Student: Which surface of the target, a cation-binding protein from Flavobacteriaceae, does this minibinder cover? Here are the sequences.

Target: MNKFEPMNTNDTDKADYERHLEQVTELLGKEYNEALQLCRIIREGIRLNIPLQRIKNYTDWYYNSRLALHLKKESEYIFPILGDDHELIKKALTKQRRLKRLFEENDQIEKSLNRIEEKLERLIRINEKSILNEVKKCATLEQLKQIEKVYHKNRITEEWNDVFWHN

Starting binder: MTKELADAIFDALRNMHLALYGRRKYLKERGQPSPETEALMRELAKAIRDANRAYREAEAKQQ

Backbone model:
Amino acid sequence: MNKFEPMNTNDTDKADYERHLEQVTELLGKEYNEALQLCRIIREGIRLNIPLQRIKNYTDWYYNSRLALHLKKESEYIFPILGDDHELIKKALTKQRRLKRLFEENDQIEKSLNRIEEKLERLIRINEKSILNEVKKCATLEQLKQIEKVYHKNRITEEWNDVFWHN
Amino acid sequence: MTKELADAIFDALRNMHLALYGRRKYLKERGQPSPETEALMRELAKAIRDANRAYREAEAKQQ
């Protein structure tokens, strides 16, 4: 008889859900803050008259080792919560293609760096709230726990060594 | 569909999924995995997405 009683764990389960939602919110916020830091680093490099190729080398490293991983995690673990036909997914994929072209530009480096800084910052600030709102509406506890696992374990450990923006 | 009705639907579906999550955990701890519970959890996750799509489509028509 009592072996099937656990279906009545509402208060403990709801508190657990809220705790995991809070953790996911923090983890996604850290990813967004890292991308905003790229924007600040580009601005500072240009302000300090750092040779544009050094700034470009950093942005290429950041894209390949940080941003691309974030976009992959978003596609694998966030987009399924929203549903395949969600308008935010369509908009995100369009913006990702646009950004990729900007990162790949090699002939007009200063122009591309300025556009990357502007468009990425705008994208991050607008999408941060939208994505969190959808996660709050639609995420299950199972999905929240999977996001936590992936965002804690998939961080790239390789470091960048040309810290030109500290000057 | 109003925002208040949509929020109530999302809350109800999430709470049902959460209850089944607890049941799956209970059964697994006792060596009694339940494919039926897993299937219901998948259907509820889909229902949440479908309800959100319906709400978004209704919102888009009102602009």
């Amino acid at each position: 008889m009592n072996k099937f009683e656990p279906m009545n764990t509402n208060d403990t389960d709801k508190a657990d859900y809220e705790r995991h939602l809070e953790q996911v919110t923090e983890l996604l916020g850290k990813e967004y803050n890292e991308a905003l830091q790229l924007c600040r680093i580009i601005r500072e490099g240009i302000r300090l008259n750092i040779p544009l190729q050094r700034i470009k080398n950093y942005t290429d490293w950041y894209y390949n080792s940080r941003l691309a991983l974030h976009l992959k995690k978003e596609s694998e673990y966030i987009f399924p919560i929203l549903g395949d036909d969600h308008e935010l997914i369509k908009k995100a994929l369009t913006k990702q293609r646009r950004l990729k072209r900007l990162f790949e530009e090699n002939d007009q480096i200063e122009k591309s760096l300025n556009r990357i800084e502007e468009k990425l910052e705008r994208l991050i600030r607008i999408n941060e709230k939208s994505i969190l709102n959808e996660v709050k509406k639609c995420a299950t506890l199972e999905q929240l726990k999977q996001i936590e696992k992936v965002y804690h374990k998939n961080r790239i450990t390789e470091e960048w060594n040309d810290v030109f923006w500290h000057n | 569909m109003t925002k208040e009705l949509a929020d109530a639907i999302f809350d109800a579906l999430r709470n049902m999924h959460l209850a089944l999550y607890g049941r799956r955990k209970y059964l697994k701890e006792r060596g009694q995995p339940s494919p039926e519970t897993e299937a219901l959890m998948r259907e509820l996750a889909k229902a949440i997405r479908d309800a959100n799509r319906a709400y978004r489509e209704a919102e888009a028509k009102q602009q």

Tutor: Its two helices cover a patch of helices and loops. The first lies against target D13, K14, K137 and the stretch from T140 to K145, while the second meets target D85, H86, E134 and C138. Every structure and binding outcome here is computed, with nothing measured. Each trial alters the template, meaning the best design so far.

Student: What does A19I do in the first helix?

Tutor: It scores below the starting design. Alanine and isoleucine both just graze target M7, and although binder L18 gains contact with target Y17, the contacts don't explain the drop.

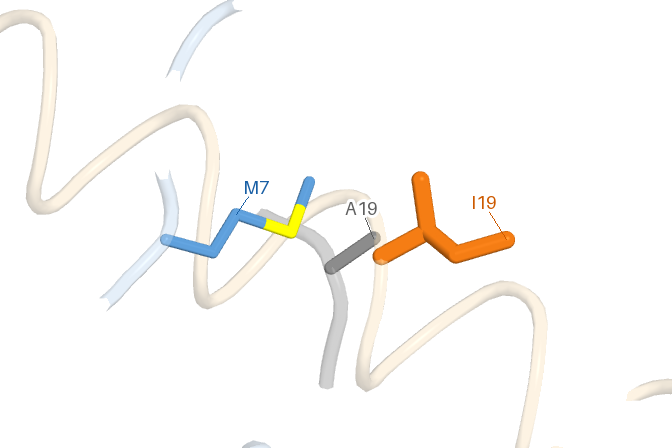
A19I beside target M7, with the old side chain gray, the new one orange and target residues blue. In every panel, a dashed line is a polar contact in that particular model; the text follows the consensus of the predictions, so the two can differ.

Student: And F10K+N15D+R56V?

Tutor: That is inferior by the score. Binder D15 gains a salt bridge to target K14, but position 10 gives up aromatic packing on target K137 and brings a positive charge near it. V56 still touches target H86 but cannot keep arginine's salt bridge to target D85. Those losses may outweigh the gain.

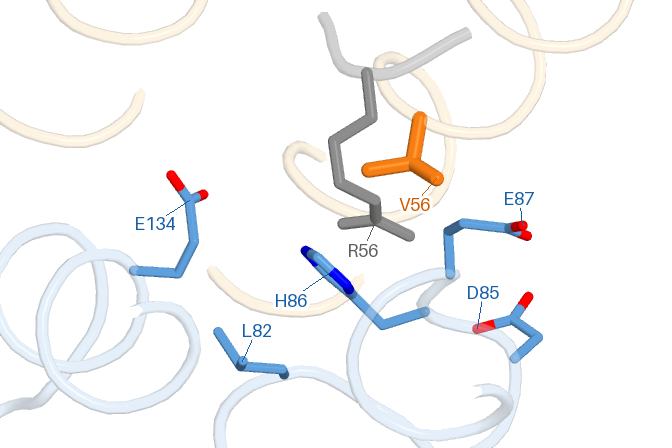
R56V with target D85, H86 and E134.

Student: How about L18G+L20P+Y55D?

Tutor: It scores far below the template, with no reliable binding pose. Binder L18 rested on target D13, K14 and L141, while L20 and Y55 were peripheral. Glycine and proline both disfavor helices, so damage to the first helix is plausible.

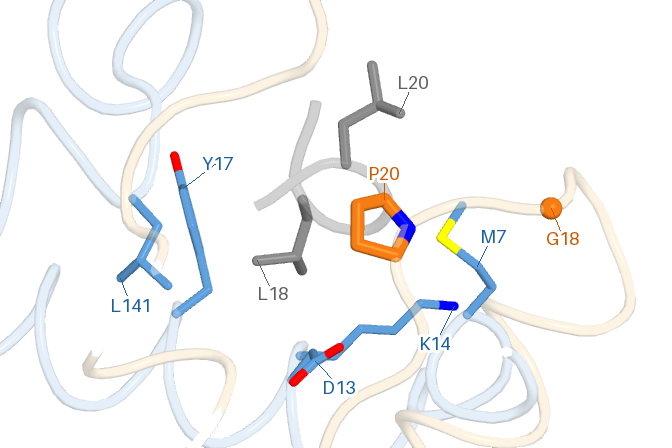
L18G and L20P laid onto the template's pose, near target M7, D13, K14 and L141.

Student: What happens with G22F?

Tutor: It is predicted to stabilize the complex and becomes the template. Glycine made no steady contact, whereas phenylalanine packs against target D13 and L141. Binder L18 also picks up target Y17. The ring probably helps by covering the greasy L141, and replacing glycine may firm up the helix.

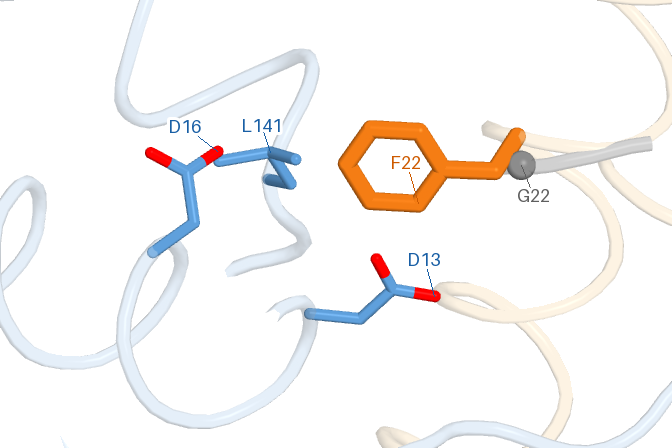
G22F with target D13, D16 and L141.

Student: What about F10M+A19R+R56F?

Tutor: This is superior by the score, so all three carry forward. Binder M10 keeps the packing on target K137, and R19 trades contact with target M7 for a hydrogen bond to target N10. F56 gives up a hydrogen bond to target H86 but spreads across H86, L88 and E134. Binder D7 also pairs with target K137. The broader packing may help, though no single change can take the credit.

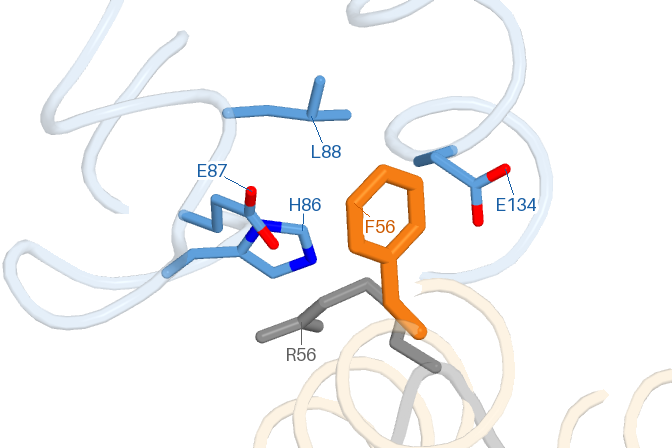
R56F with target H86, L88 and E134.

Student: How does R19Q+Y21P+Y26L fare?

Tutor: It is far inferior by the score, and its placement is uncertain. In the template, binder R19 bonds to target N10, Y26 touches target M1, and Y21 lies on target L141 and E142 while hydrogen bonding to K145. Proline removes that ring and probably distorts the helix.

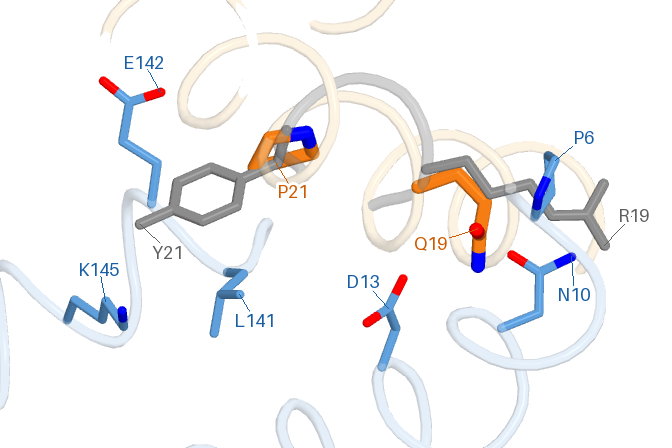
R19Q and Y21P laid onto the template's pose, near target N10, L141, E142 and K145.

Student: And R14N+N15D+Y21E?

Tutor: It scores far lower, without a dependable pose. Binder R14 hydrogen bonded to target Y17 and the backbone of target K137, a reach asparagine probably lacks. N15 only brushed target K14. Glutamate at 21 would replace the ring with a negative charge beside target E142.

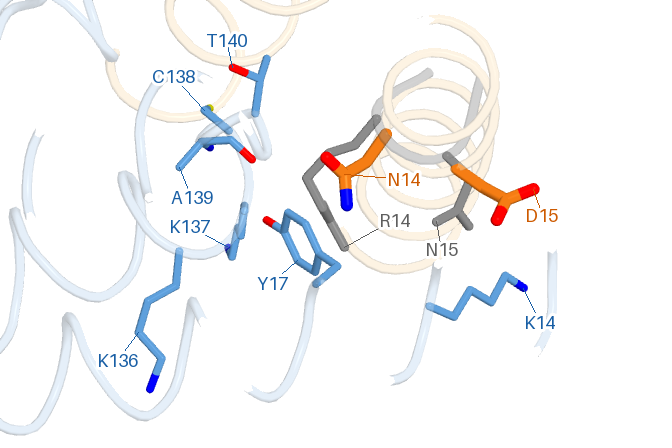
R14N and N15D laid onto the template's pose, near target K14, Y17 and K137.

Student: What comes of K3S+F22W+R49D?

Tutor: A large predicted destabilization, with no trustworthy pose. Removing binder K3 should ease repulsion from target K137. However, tryptophan may be too bulky where F22 fits against target D13 and L141, and aspartate may not replace R49's packing on target I81, L82 and G83.

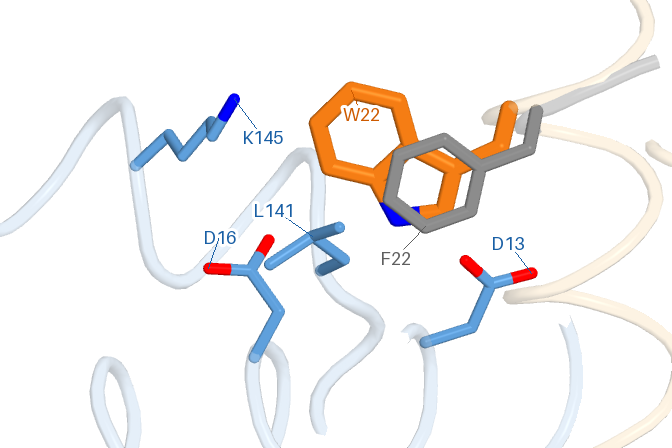
F22W laid onto the template's pose, near target D13, D16 and L141.

Student: What does D7E+F22R+R24H do?

Tutor: It scores far below the template, and no pose is convincing. Binder D7 and R24 formed salt bridges with target K137 and E142, respectively. Glutamate might keep the first, but mostly neutral histidine would probably lose the second. Arginine at 22 also puts charge where a ring covered target L141.

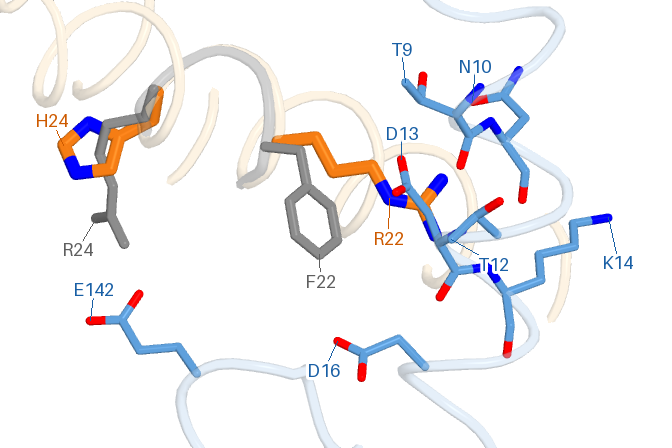
F22R and R24H laid onto the template's pose, near target D13, D16 and E142.

Student: And R24Y+I48T+N52A?

Tutor: It is much inferior by the score, with no settled pose. Tyrosine cannot make R24's salt bridge to target E142. Binder I48 and N52 both sat against target C138, and N52 hydrogen bonded to target H86 and E134. Smaller side chains probably loosen the second helix's hold.

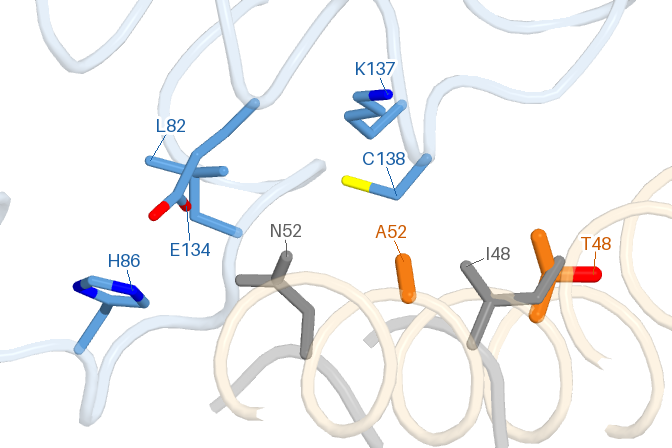
N52A and I48T with target H86, E134 and C138.

Student: How does A6H+A45V+K61A turn out?

Tutor: It scores above the template and replaces it. Binder positions 6 and 61 have no steady target contact before or after, and V45 skims target Q143 as well as T140. Binder M10 gains target C138, and K3 no longer sits near the like charge of target K137. Yet D7 loses its salt bridge and R14 its hydrogen bond to target Y17, so the contacts offer no clear explanation.

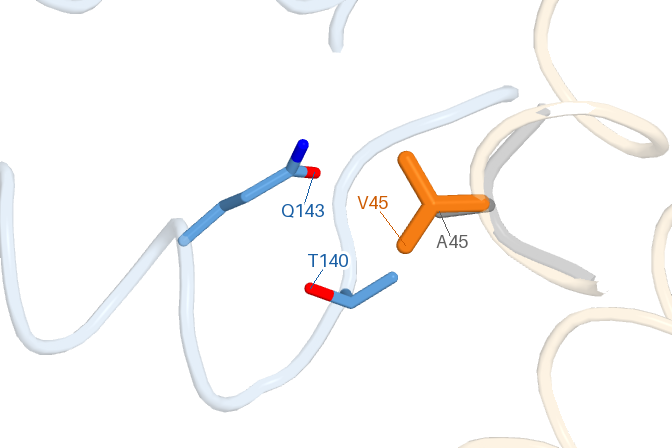
A45V with target T140 and Q143.

Student: What about L18F+R24L+L27Q?

Tutor: It is predicted to destabilize the complex greatly, leaving the pose unresolved. Binder L18 nestled among target D13, K14, Y17 and L141, where a rigid ring might crowd. Leucine at 24 cannot pair with target E142. Binder L27 had no steady target contact.

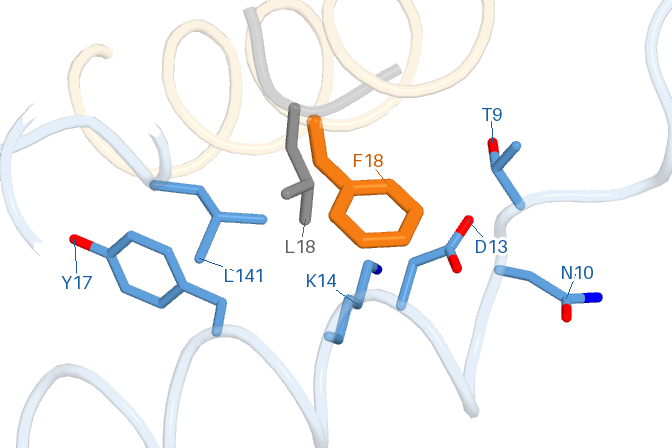
L18F laid onto the template's pose, near target D13, K14, Y17 and L141.

Student: And M10F+Y21Q+F22A?

Tutor: It scores far below the template and lacks a credible pose. Binder M10 lay on target K137 and C138, but phenylalanine there was tolerated earlier. The likelier cause is removing both binder rings that cover target L141.

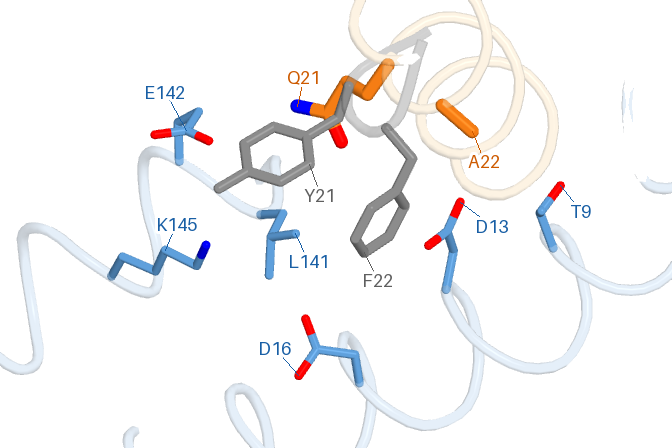
Y21Q and F22A with target D13, L141, E142 and K145.

Student: What happens with R19M+Y21H+F56M?

Tutor: That is far inferior by the score. Binder M19 packs on target M7, where arginine only grazed target T9. H21 keeps target L141 but loses E142 and K145, while M56 keeps target H86 and L88 but loses E134. The reduced coverage probably costs more than is regained through binder D7 pairing with target K137 and N52 bonding to target H86.

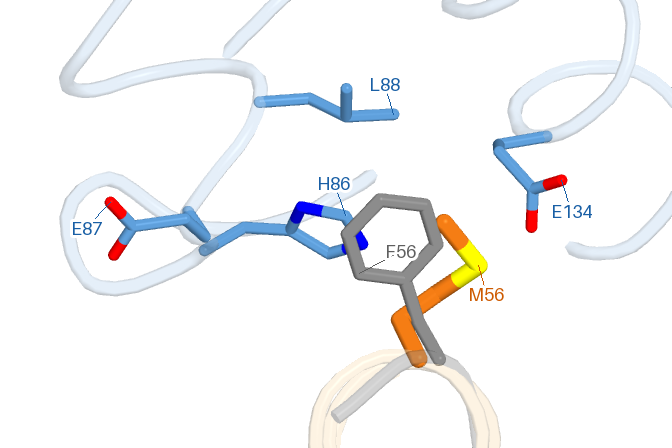
F56M with target H86, L88 and E134.

Student: How about Y21F+R23K+L27R?

Tutor: It scores much lower, and the binder cannot be placed reliably. Phenylalanine lacks the hydroxyl that binder Y21 offers target K145. Binder R23 and L27 had no steady target contacts, but changing them could affect the fold, so the hydroxyl cannot be singled out.

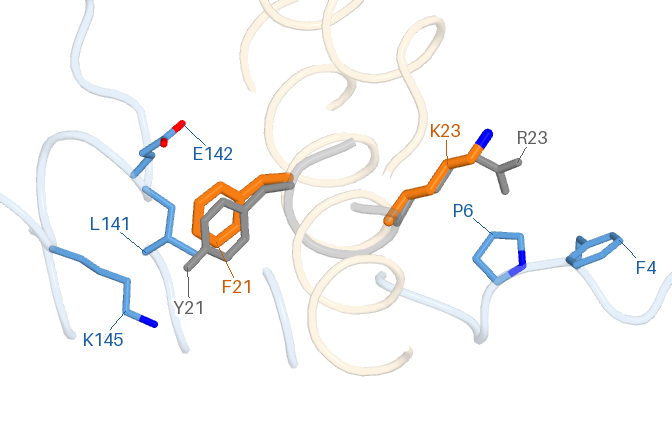
Y21F and R23K laid onto the template's pose, near target L141, E142 and K145.

Student: What does Y21V do?

Tutor: It is predicted to destabilize the complex severely. Valine keeps none of tyrosine's contacts with target L141, E142 and K145. The pose shifts, and binder R14 and L18 lose their packing on target K137 and Y17, respectively. This lone change suggests that Y21 anchors the helix, although valine's poorer helix preference may contribute.

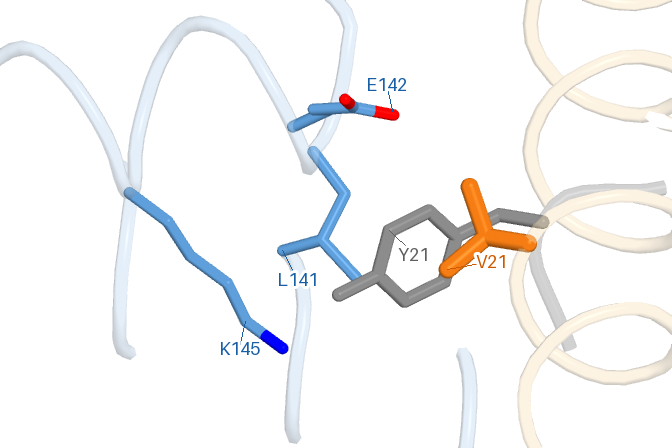
Y21V with target L141, E142 and K145.

Student: And L18A?

Tutor: It scores about level with the template, which stays. Leucine touched target D13, K14, Y17 and L141, whereas alanine just brushes L141. Binder Y21 now packs against target K145 instead of hydrogen bonding to it. Apparently neither leucine's bulk nor that bond is essential, so the earlier L18G trial probably suffered from more than lost packing.

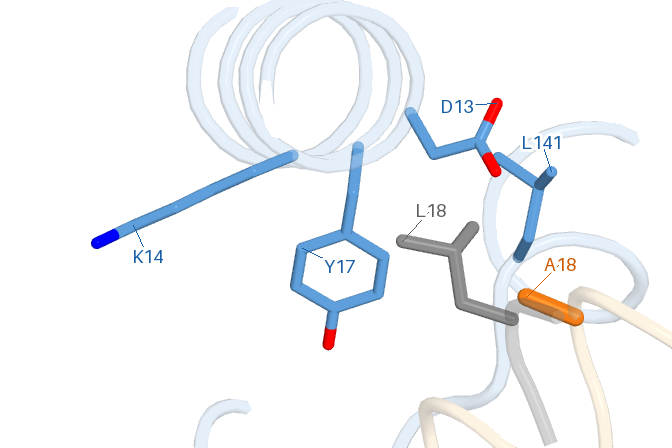
L18A with target D13, K14, Y17 and L141.

Student: Which design is best overall?

Tutor: The one carrying A6H+F10M+A19R+G22F+A45V+R56F+K61A, which scores far above the start and has a confidently predicted interface.

Final binder: MTKELHDAIMDALRNMHLRLYFRRKYLKERGQPSPETEALMRELVKAIRDANRAYFEAEAAQQ

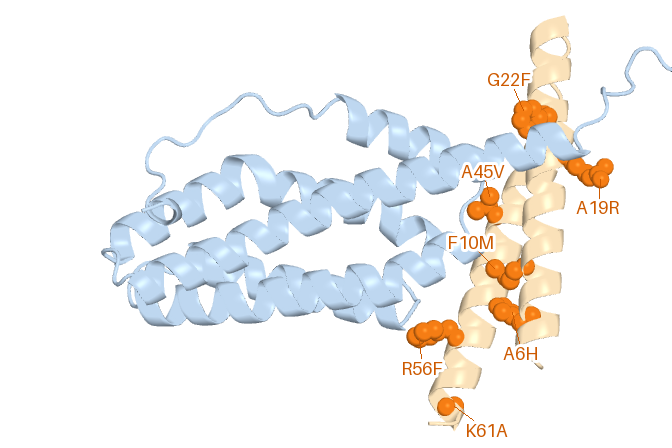
The final complex, with the target pale blue, the binder pale orange and side chains that differ from the start as orange spheres.

Student: So what does this target want from a binder?

Tutor: The predictions favor neighboring aromatic side chains over target L141: tyrosine at binder 21, also reaching target E142 and K145, and phenylalanine at 22, also reaching target D13. Both positions have support from single changes, while position 18 accepts leucine or alanine.

Evidence elsewhere comes from combined changes and is less certain. It favors arginine at binder 14 for the backbone of target K137, arginine at 24 for target E142, and a hydrophobic residue at 10 against target K137 and C138. On the second helix, it favors I48 and N52 over target C138, with N52 bonding to target E134, and F56 across target H86, L88 and E134.

The predictions argue against shrinking binder Y21, and more tentatively against charge at 21 or 22, bulkier side chains at 18 or 22, losing the positive charge at 24, and proline or glycine within the first helix.